Researcher: Which surface does this minibinder cover on its target, a helix-turn-helix transcriptional regulator from Lactobacillus taiwanensis?

Target: MSYVEYGKTKDKKEQKQVNVRKAYIINRLPYITQYVNNHYQEELNLALIANKCNISKEYLARFFKKEMELTVETYLNNVRVEHAYQELKKQKKNLTQVAIDNGFSSIRTMNRAFEKL

Starting binder: MRVRRIIRRLRREFGLSRKQVRVLRRLHREWGLSDSNLRYFAQNIGEYKPDEKIPLQDFGIQARILGIRPRRPFRRILR

Backbone model:
């Protein structure tokens, strides 16, 4: 599983507030996940993503953890692992290349991400 | 016997040093590599410099993804 779509079975209390806060805030989760999904190969950190979303790093961490039940870092690593897995199955690239192409700093970092799943 | 010929061919194909060939033989001994897996790991091993220490844990996740089951635990696969 790569990510959870926002809004499918969401909290009815949150839906009750949607008409009052139908602004930028309610759509933030899909924006965050899409940004990670499209930029996973690049150097990403919480501060950079928070800046793109015009929120503090602390708010992003709490918001994302509440909505996804996992950290942004864990979500990023899951996306990277999924893509790396597909490349590893193809056996077209050496291990260093797979790691670098998918945003890992090293083979060791990639392997640690695989072990957490 | 057949595996020795394959490894000898792969050594020539990828220009493996003697140290690198020892690592490939060790991986085969521990994991029972198919011919295609022997080739793939020979290629990966060849990306290291001839005298560079080759951390065998670098290959563990790839082996698992390929469905390669170790013949015995990795306690002594070294380093």
């Amino acid at each position: 599983m790569s990510y959870v779509e926002y809004g499918k079975t969401k909290d009815k209390k949150e839906q009750k507030q949607v008409n009052v806060r139908k602004a930028y805030i309610i759509n933030r989760l899909p924006y965050i996940t899409q940004y990670v999904n499209n930029h996973y190969q690049e150097e990403l950190n919480l501060a950079l993503i928070a800046n793109k979303c015009n929120i503090s790093k602390e708010y992003l961490a709490r918001f994302f953890k509440k909505e996804m039940e996992l950290t942004v870092e864990t979500y990023l690593n899951n996306v990277r692992v999924e893509h790396a897995y597909q490349e590893l199955k193809k056996q077209k690239k050496n291990l260093t290349q797979v790691a670098i192409d998918n945003g890992f700093s090293s083979i060791r970092t990639m392997n640690r991400a695989f072990e957490k799943l | 016997m057949r595996v020795r010929r394959i490894i000898r061919r792969l050594r020539r194909e990828f220009g493996l040093s003697r140290k690198q060939v020892r690592v490939l033989r060790r991986l085969h001994r521990e994991w029972g590599l198919s011919d295609s897996n022997l080739r793939y790991f020979a290629q990966n091993i060849g990306e290291y410099k001839p005298d560079e220490k080759i951390p065998l844990q670098d290959f563990g996740i790839q082996a698992r993804i390929l469905g390669i089951r170790p013949r015995r635990p990795f306690r002594r696969i070294l380093r």

Modeller: It covers the target's loop from Gln91 to Asn94 and nearby helical residues, including Tyr85, Leu88, Leu95, Asn111 and Phe114. The binder's third helix follows the loop, and its fourth lies against the helices. Every structure and effect here is predicted, and none rests on a binding measurement.

Researcher: Binder Phe59 rests against target Leu95. What does phenylalanine 59 to alanine do?

Modeller: Predicted affinity falls, and no reliable pose emerges. A methyl group probably cannot cover the leucine as the ring does.

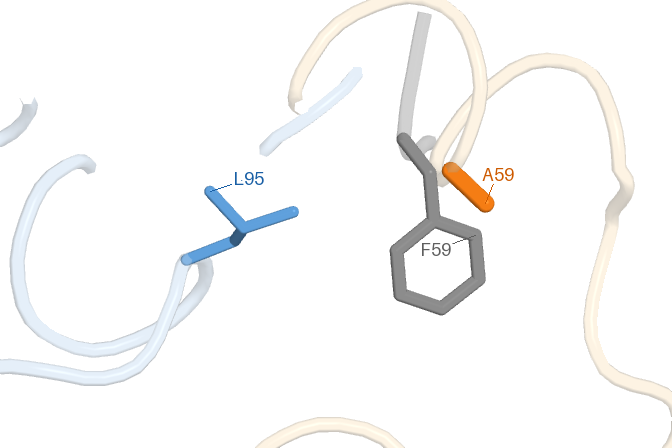
Phenylalanine 59 to alanine beside target Leu95, with the old side chain gray, the new orange and target residues blue. Throughout, dashed lines are the polar contacts of just the one model drawn; the text follows the consensus of the predictions, so the two can differ.

Researcher: What about serine 36 to aspartate with isoleucine 77 to arginine? Neither original residue steadily touches the target.

Modeller: Predicted affinity rises, making this variant the parent sequence for further mutations. Asp36 grazes target Gln91, while Arg77 has no steady contact. Binder Asp58 and Gln62 gain hydrogen bonds to target Asn111, though some contacts with Leu88 and Phe114 go. The benefit may be indirect, and neither mutation can be credited alone.

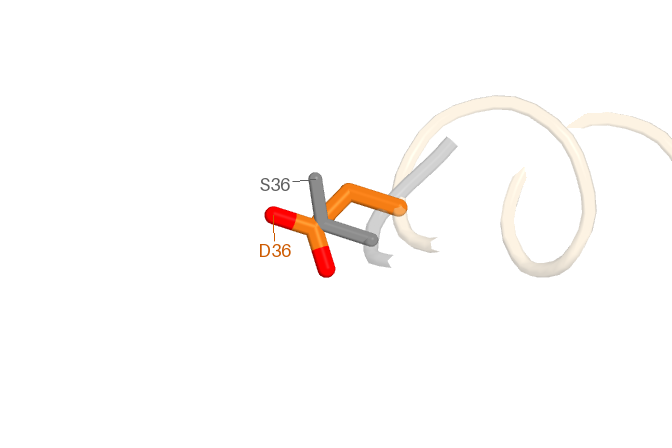
Serine 36 to aspartate, with no target residue close enough to draw.

Researcher: And tyrosine 40 to phenylalanine with phenylalanine 41 to methionine? Tyr40 meets target Gln91 and Leu95 and hydrogen-bonds to the Lys93 backbone; Phe41 brushes Leu95.

Modeller: Predicted affinity falls sharply, leaving the binder's placement uncertain. Losing the tyrosine hydroxyl is a plausible cause, though Met41 may contribute.

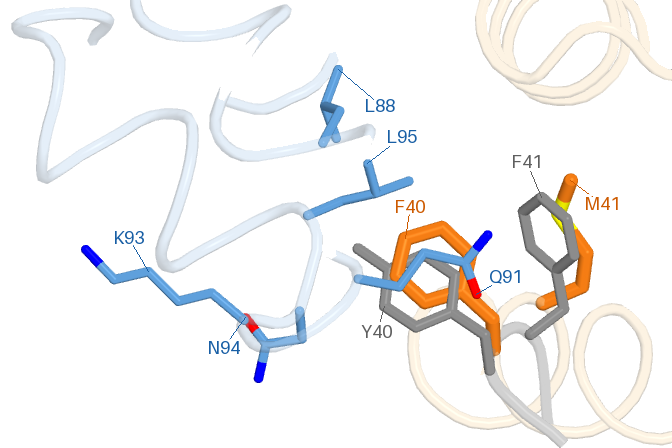
Tyrosine 40 to phenylalanine and phenylalanine 41 to methionine, near target Gln91, Lys93 and Leu95.

Researcher: Take asparagine 37 to serine, glutamate 47 to methionine and isoleucine 61 to threonine. On the target, Asn37 grazes Gln91, Glu47 hydrogen-bonds to Asn94, and Ile61 meets Asn111 and Glu115.

Modeller: Predicted affinity holds about level, so the parent sequence stays. The pose shifts: Met47 lies along the target loop, Thr61 keeps Asn111, and Ser37 has no steady partner. Binder Tyr40 loses its hydrogen bond while Asn44 and Tyr48 gain others, so the changes may cancel.

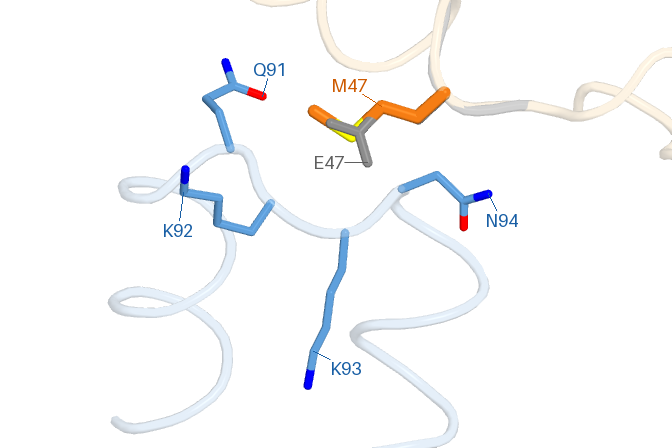
Glutamate 47 to methionine beside target Gln91 through Asn94.

Researcher: How about phenylalanine 41 to leucine with isoleucine 61 to valine, where the originals brush target Leu95 and meet Asn111 and Glu115, respectively?

Modeller: There is a large fall in predicted affinity, with no dependable pose. Both side chains shrink, perhaps loosening the packing.

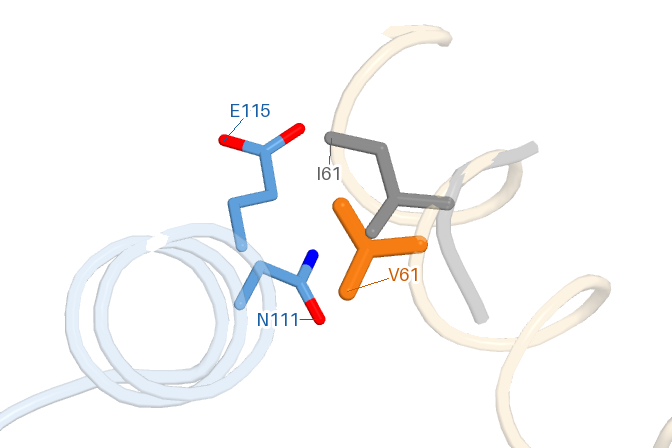
Isoleucine 61 to valine near target Asn111 and Glu115.

Researcher: What does tyrosine 40 to valine do alone, given that tyrosine's bond to the target's Lys93 backbone?

Modeller: Predicted affinity falls steeply, and the pose is unresolved. Valine presumably lacks both the reach and the hydroxyl to hold the loop.

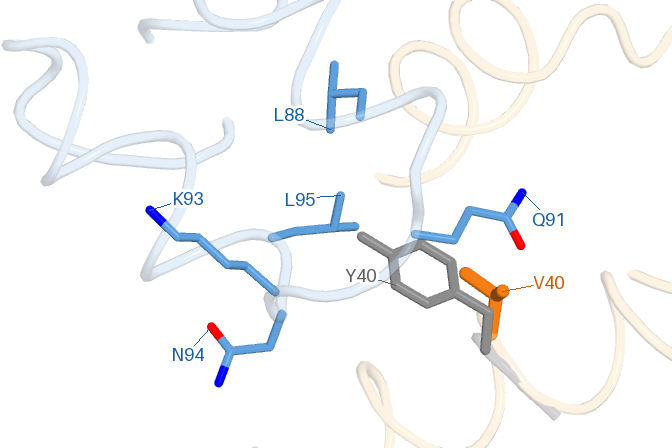
Tyrosine 40 to valine near target Gln91, Lys93 and Leu95.

Researcher: Binder Asn44 sits against target Asn94 and hydrogen-bonds to the backbone of Leu95, a residue Phe59 also touches. What of asparagine 44 to glutamine with phenylalanine 59 to methionine?

Modeller: The pair brings a heavy fall in predicted affinity and no convincing pose. Glutamine's extra carbon may misplace the amide, but the lost ring could also matter.

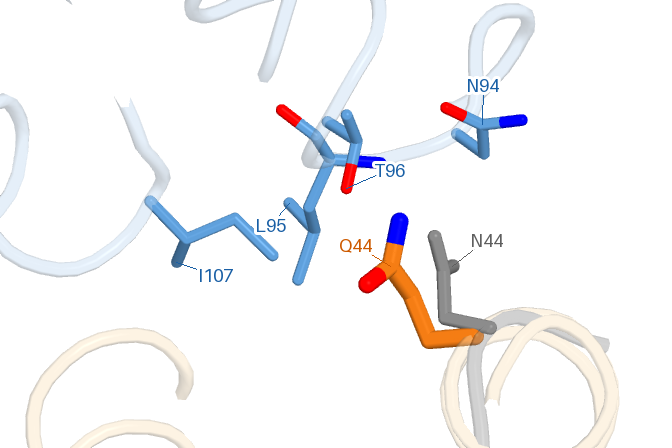
Asparagine 44 to glutamine near target Asn94, Leu95 and Thr96.

Researcher: Consider phenylalanine 41 to tryptophan, glutamine 62 to tyrosine and isoleucine 65 to phenylalanine. On the target, Phe41 brushes Leu95, Gln62 contacts Leu88, Leu95 and Asn111, and Ile65 meets Tyr85 and Phe114.

Modeller: Predicted affinity falls a long way, without a settled pose. Three larger side chains may overcrowd the interface.

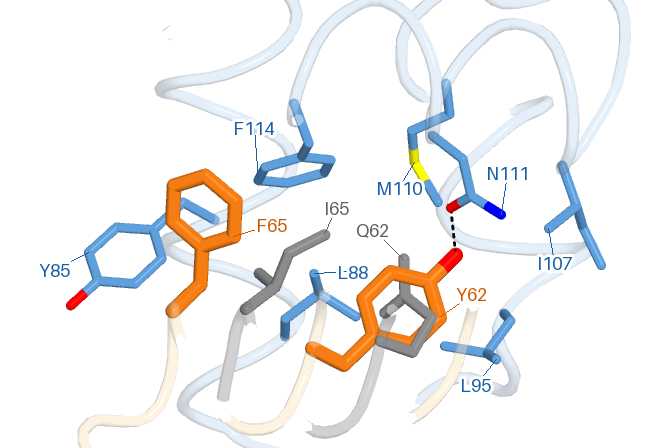
Glutamine 62 to tyrosine and isoleucine 65 to phenylalanine, among target Tyr85, Leu88, Leu95 and Phe114.

Researcher: And aspartate 58 to histidine? The aspartate lies against target Arg108 and hydrogen-bonds to Asn111.

Modeller: Predicted affinity falls greatly, and the binder cannot be placed reliably. A small, negative side chain probably suits the neighbouring arginine and amide better than a ring.

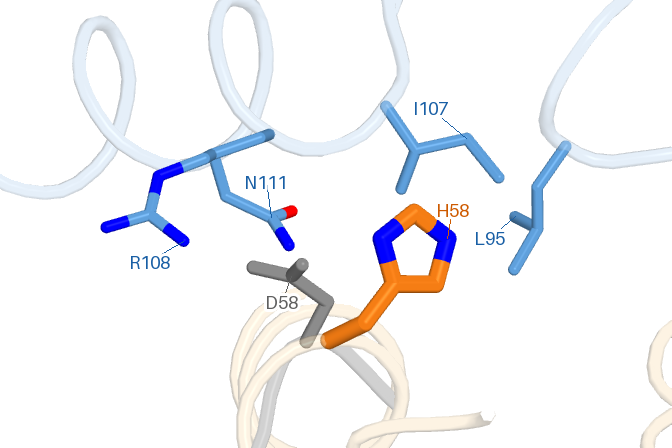
Aspartate 58 to histidine near target Ile107, Arg108 and Asn111.

Researcher: What follows from isoleucine 65 to valine, at the contact with target Tyr85 and Phe114?

Modeller: A steep fall in predicted affinity, with no trustworthy pose. Valine is just one carbon smaller, which suggests that reaching these aromatic rings matters.

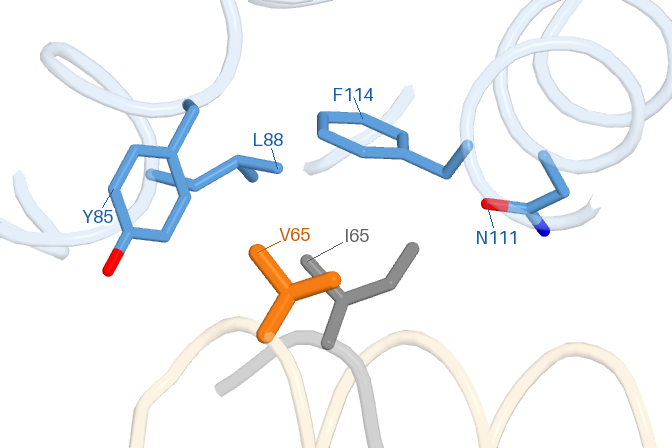
Isoleucine 65 to valine near target Tyr85, Leu88 and Phe114.

Researcher: Suppose glutamate 47 to methionine and isoleucine 61 to threonine return, with glutamine 62 to leucine. On the target, Glu47 bonds to Asn94, Ile61 meets Asn111 and Glu115, and Gln62 touches Leu88 and Leu95 while bonding to Asn111.

Modeller: Predicted affinity rises, and all three enter the parent sequence. Met47 rests on target Asn94, Thr61 on Asn111 and Leu62 on Leu95, while binder Gln43 gains a hydrogen bond to the Lys92 backbone. Leucine against leucine is a plausible hydrophobic gain, though the earlier variant with Met47 and Thr61 also carries Ser37, so Leu62 is not isolated.

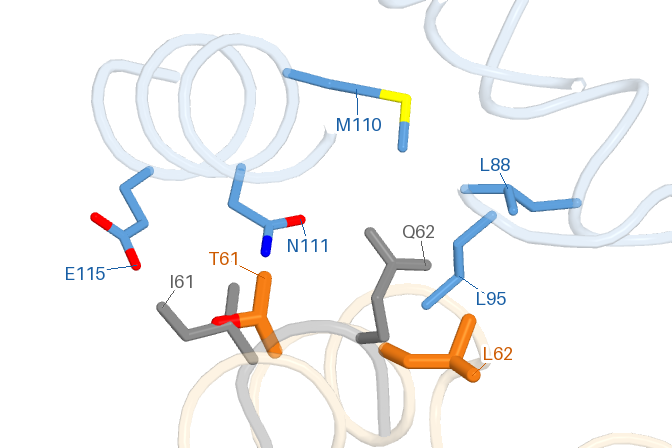
Glutamine 62 to leucine and isoleucine 61 to threonine, near target Leu95, Asn111 and Glu115.

Researcher: What about asparagine 44 to aspartate with leucine 66 to serine? Asn44 bonds to the target's Leu95 backbone, and Leu66 covers Leu88 and Gln91.

Modeller: Predicted affinity falls sharply, with no clear pose. Aspartate's side chain cannot donate a hydrogen bond and serine offers little hydrophobic surface; either could be responsible.

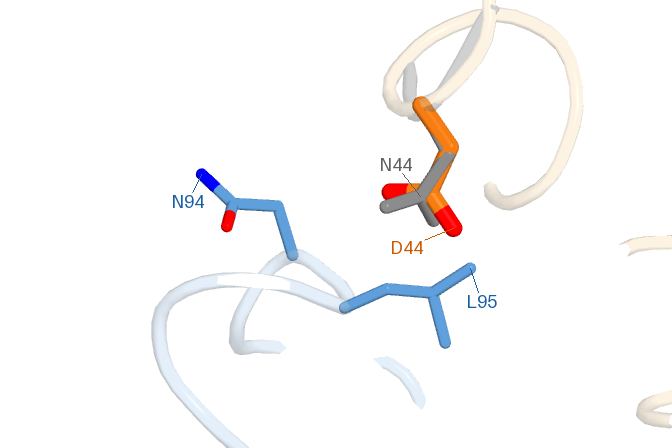
Asparagine 44 to aspartate beside target Asn94 and Leu95.

Researcher: And aspartate 36 to leucine, asparagine 44 to glutamine and threonine 61 to valine? The originals graze target Gln91, bond to Leu95 and touch Asn111, respectively.

Modeller: The fall in predicted affinity is large, and the pose uncertain. Gln44 may disturb the backbone bond, although two polar groups also disappear.

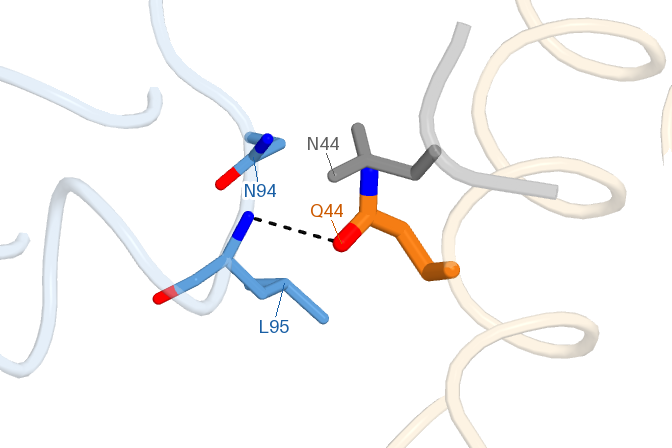
Asparagine 44 to glutamine beside target Asn94 and Leu95.

Researcher: Take tyrosine 40 to phenylalanine, methionine 47 to valine and aspartate 58 to proline. On the target, Tyr40 bonds to Lys93, Met47 touches Asn94, and Asp58 meets Ile107 and bonds to Asn111.

Modeller: Predicted affinity falls heavily. Phe40 still touches target Gln91, Val47 touches Asn94, and Pro58 meets Ile107 and Asn111. However, the hydrogen bonds from binder positions 40, 43 and 58 vanish, probably outweighing a new one from Thr61.

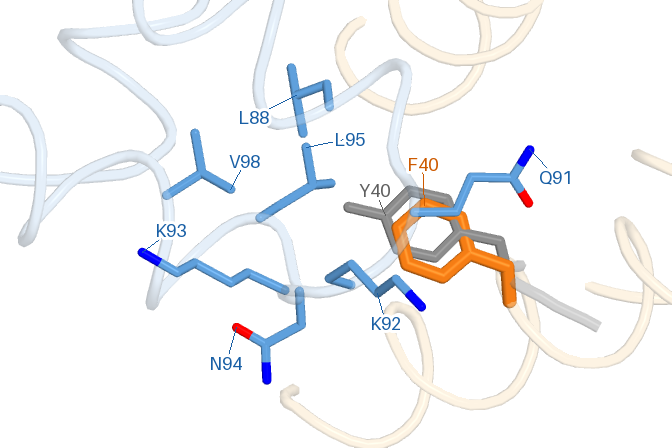
Tyrosine 40 to phenylalanine beside target Gln91 through Leu95.

Researcher: How does tyrosine 40 to aspartate fare, replacing the ring that lies on target Gln91 and Lys93?

Modeller: Predicted affinity falls far. The pose shifts, Asp40 only skims Gln91, and binder Asn44 and Leu62 stop packing against target Leu95. Polarity alone apparently cannot replace tyrosine's reach and donor hydroxyl.

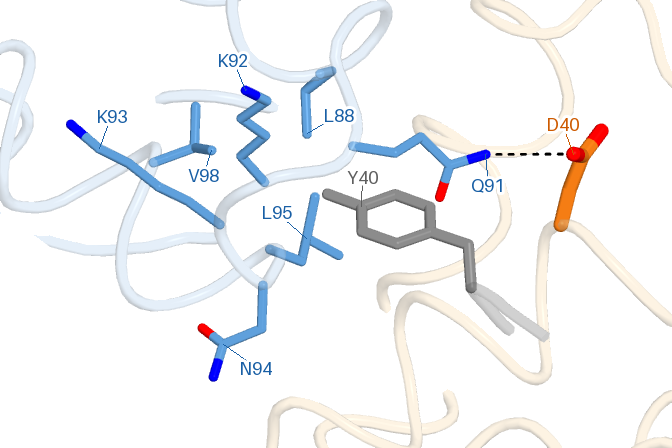
Tyrosine 40 to aspartate beside target Gln91 through Leu95.

Researcher: And glycine 60 to tyrosine? This fourth-helix glycine has no steady target contact.

Modeller: Predicted affinity rises greatly, and Tyr60 joins the parent sequence. It has no steady target contact either, so contacts do not explain the gain. Replacing flexible glycine may stabilise the helix.

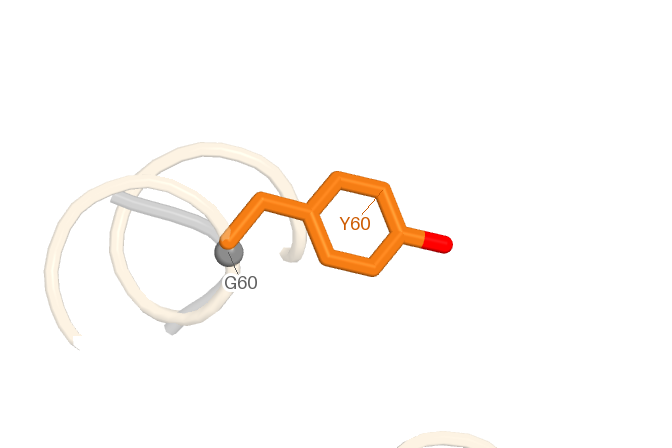
Glycine 60 to tyrosine, with no target residue close enough to draw.

Researcher: What of methionine 47 to phenylalanine, where methionine rests on target Asn94?

Modeller: Here predicted affinity falls. Phe47 hardly reaches Asn94, and binder Gln43 loses its bond to target Lys92. A rigid ring may follow the loop less well than a flexible chain.

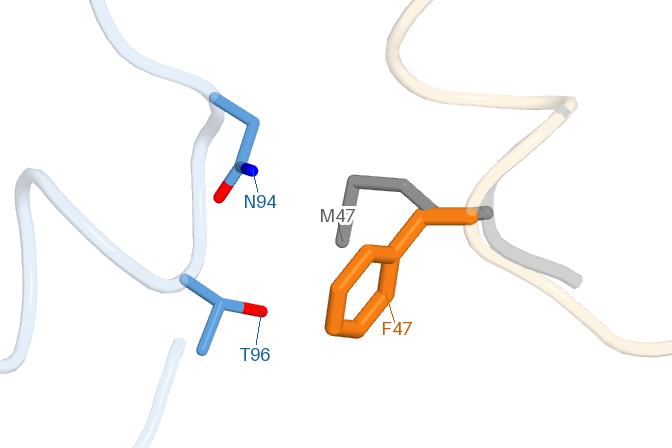
Methionine 47 to phenylalanine near target Asn94 and Thr96.

Researcher: And asparagine 37 to glutamine with asparagine 44 to glutamine? Asn37 grazes target Gln91, while Asn44 bonds to the Leu95 backbone.

Modeller: Predicted affinity falls steeply, with no reliable pose. Every variant carrying Gln44 fares similarly, suggesting that length matters there, though none changes it alone.

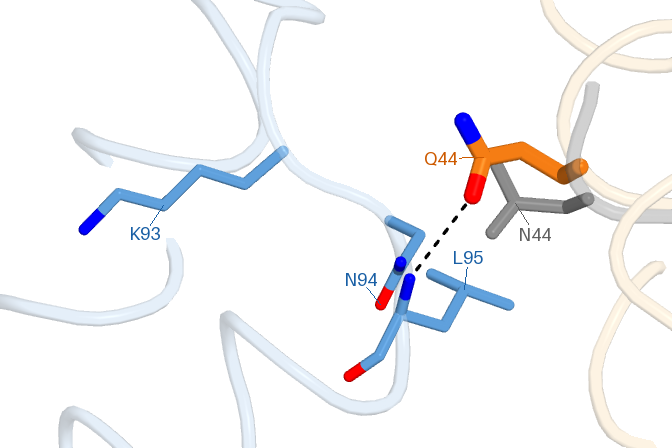
Asparagine 44 to glutamine near target Lys93, Asn94 and Leu95.

Researcher: Which design comes out best, and what does this target want?

Modeller: The best has far higher predicted affinity than the start and carries Asp36, Met47, Tyr60, Thr61, Leu62 and Arg77.

Its sequence: MRVRRIIRRLRREFGLSRKQVRVLRRLHREWGLSDDNLRYFAQNIGMYKPDEKIPLQDFYTLARILGIRPRRPFRRRLR

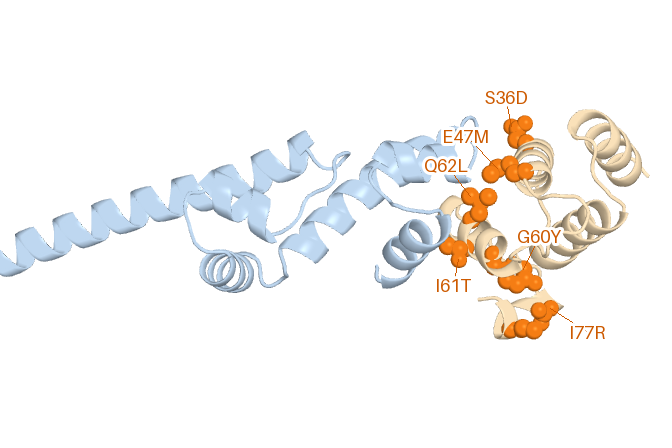
The final complex, with the target pale blue, the binder pale orange and the changed side chains as orange spheres.

Modeller: Along the target loop, the predictions favor hydrogen bonds to backbone: from binder Tyr40 to Lys93, Gln43 to Lys92 and Asn44 to neighbouring Leu95, with a flexible side chain at 47 against Asn94.

On the target helices, they favor small polar residues, binder Asp58 and Thr61, facing Asn111 and Glu115, and aliphatic Leu62, Ile65 and Leu66 covering the patch of Tyr85, Leu88, Leu95 and Phe114. Within the binder's fourth helix, they also prefer phenylalanine to alanine at 59 and tyrosine to glycine at 60.

They argue against shortening binder Tyr40 or Ile65, and against histidine at 58 or phenylalanine at 47. Less certainly, since the evidence comes from combined mutations, they favor leaving Phe41 and Asn44 alone and keeping aromatic bulk out of positions 62 and 65.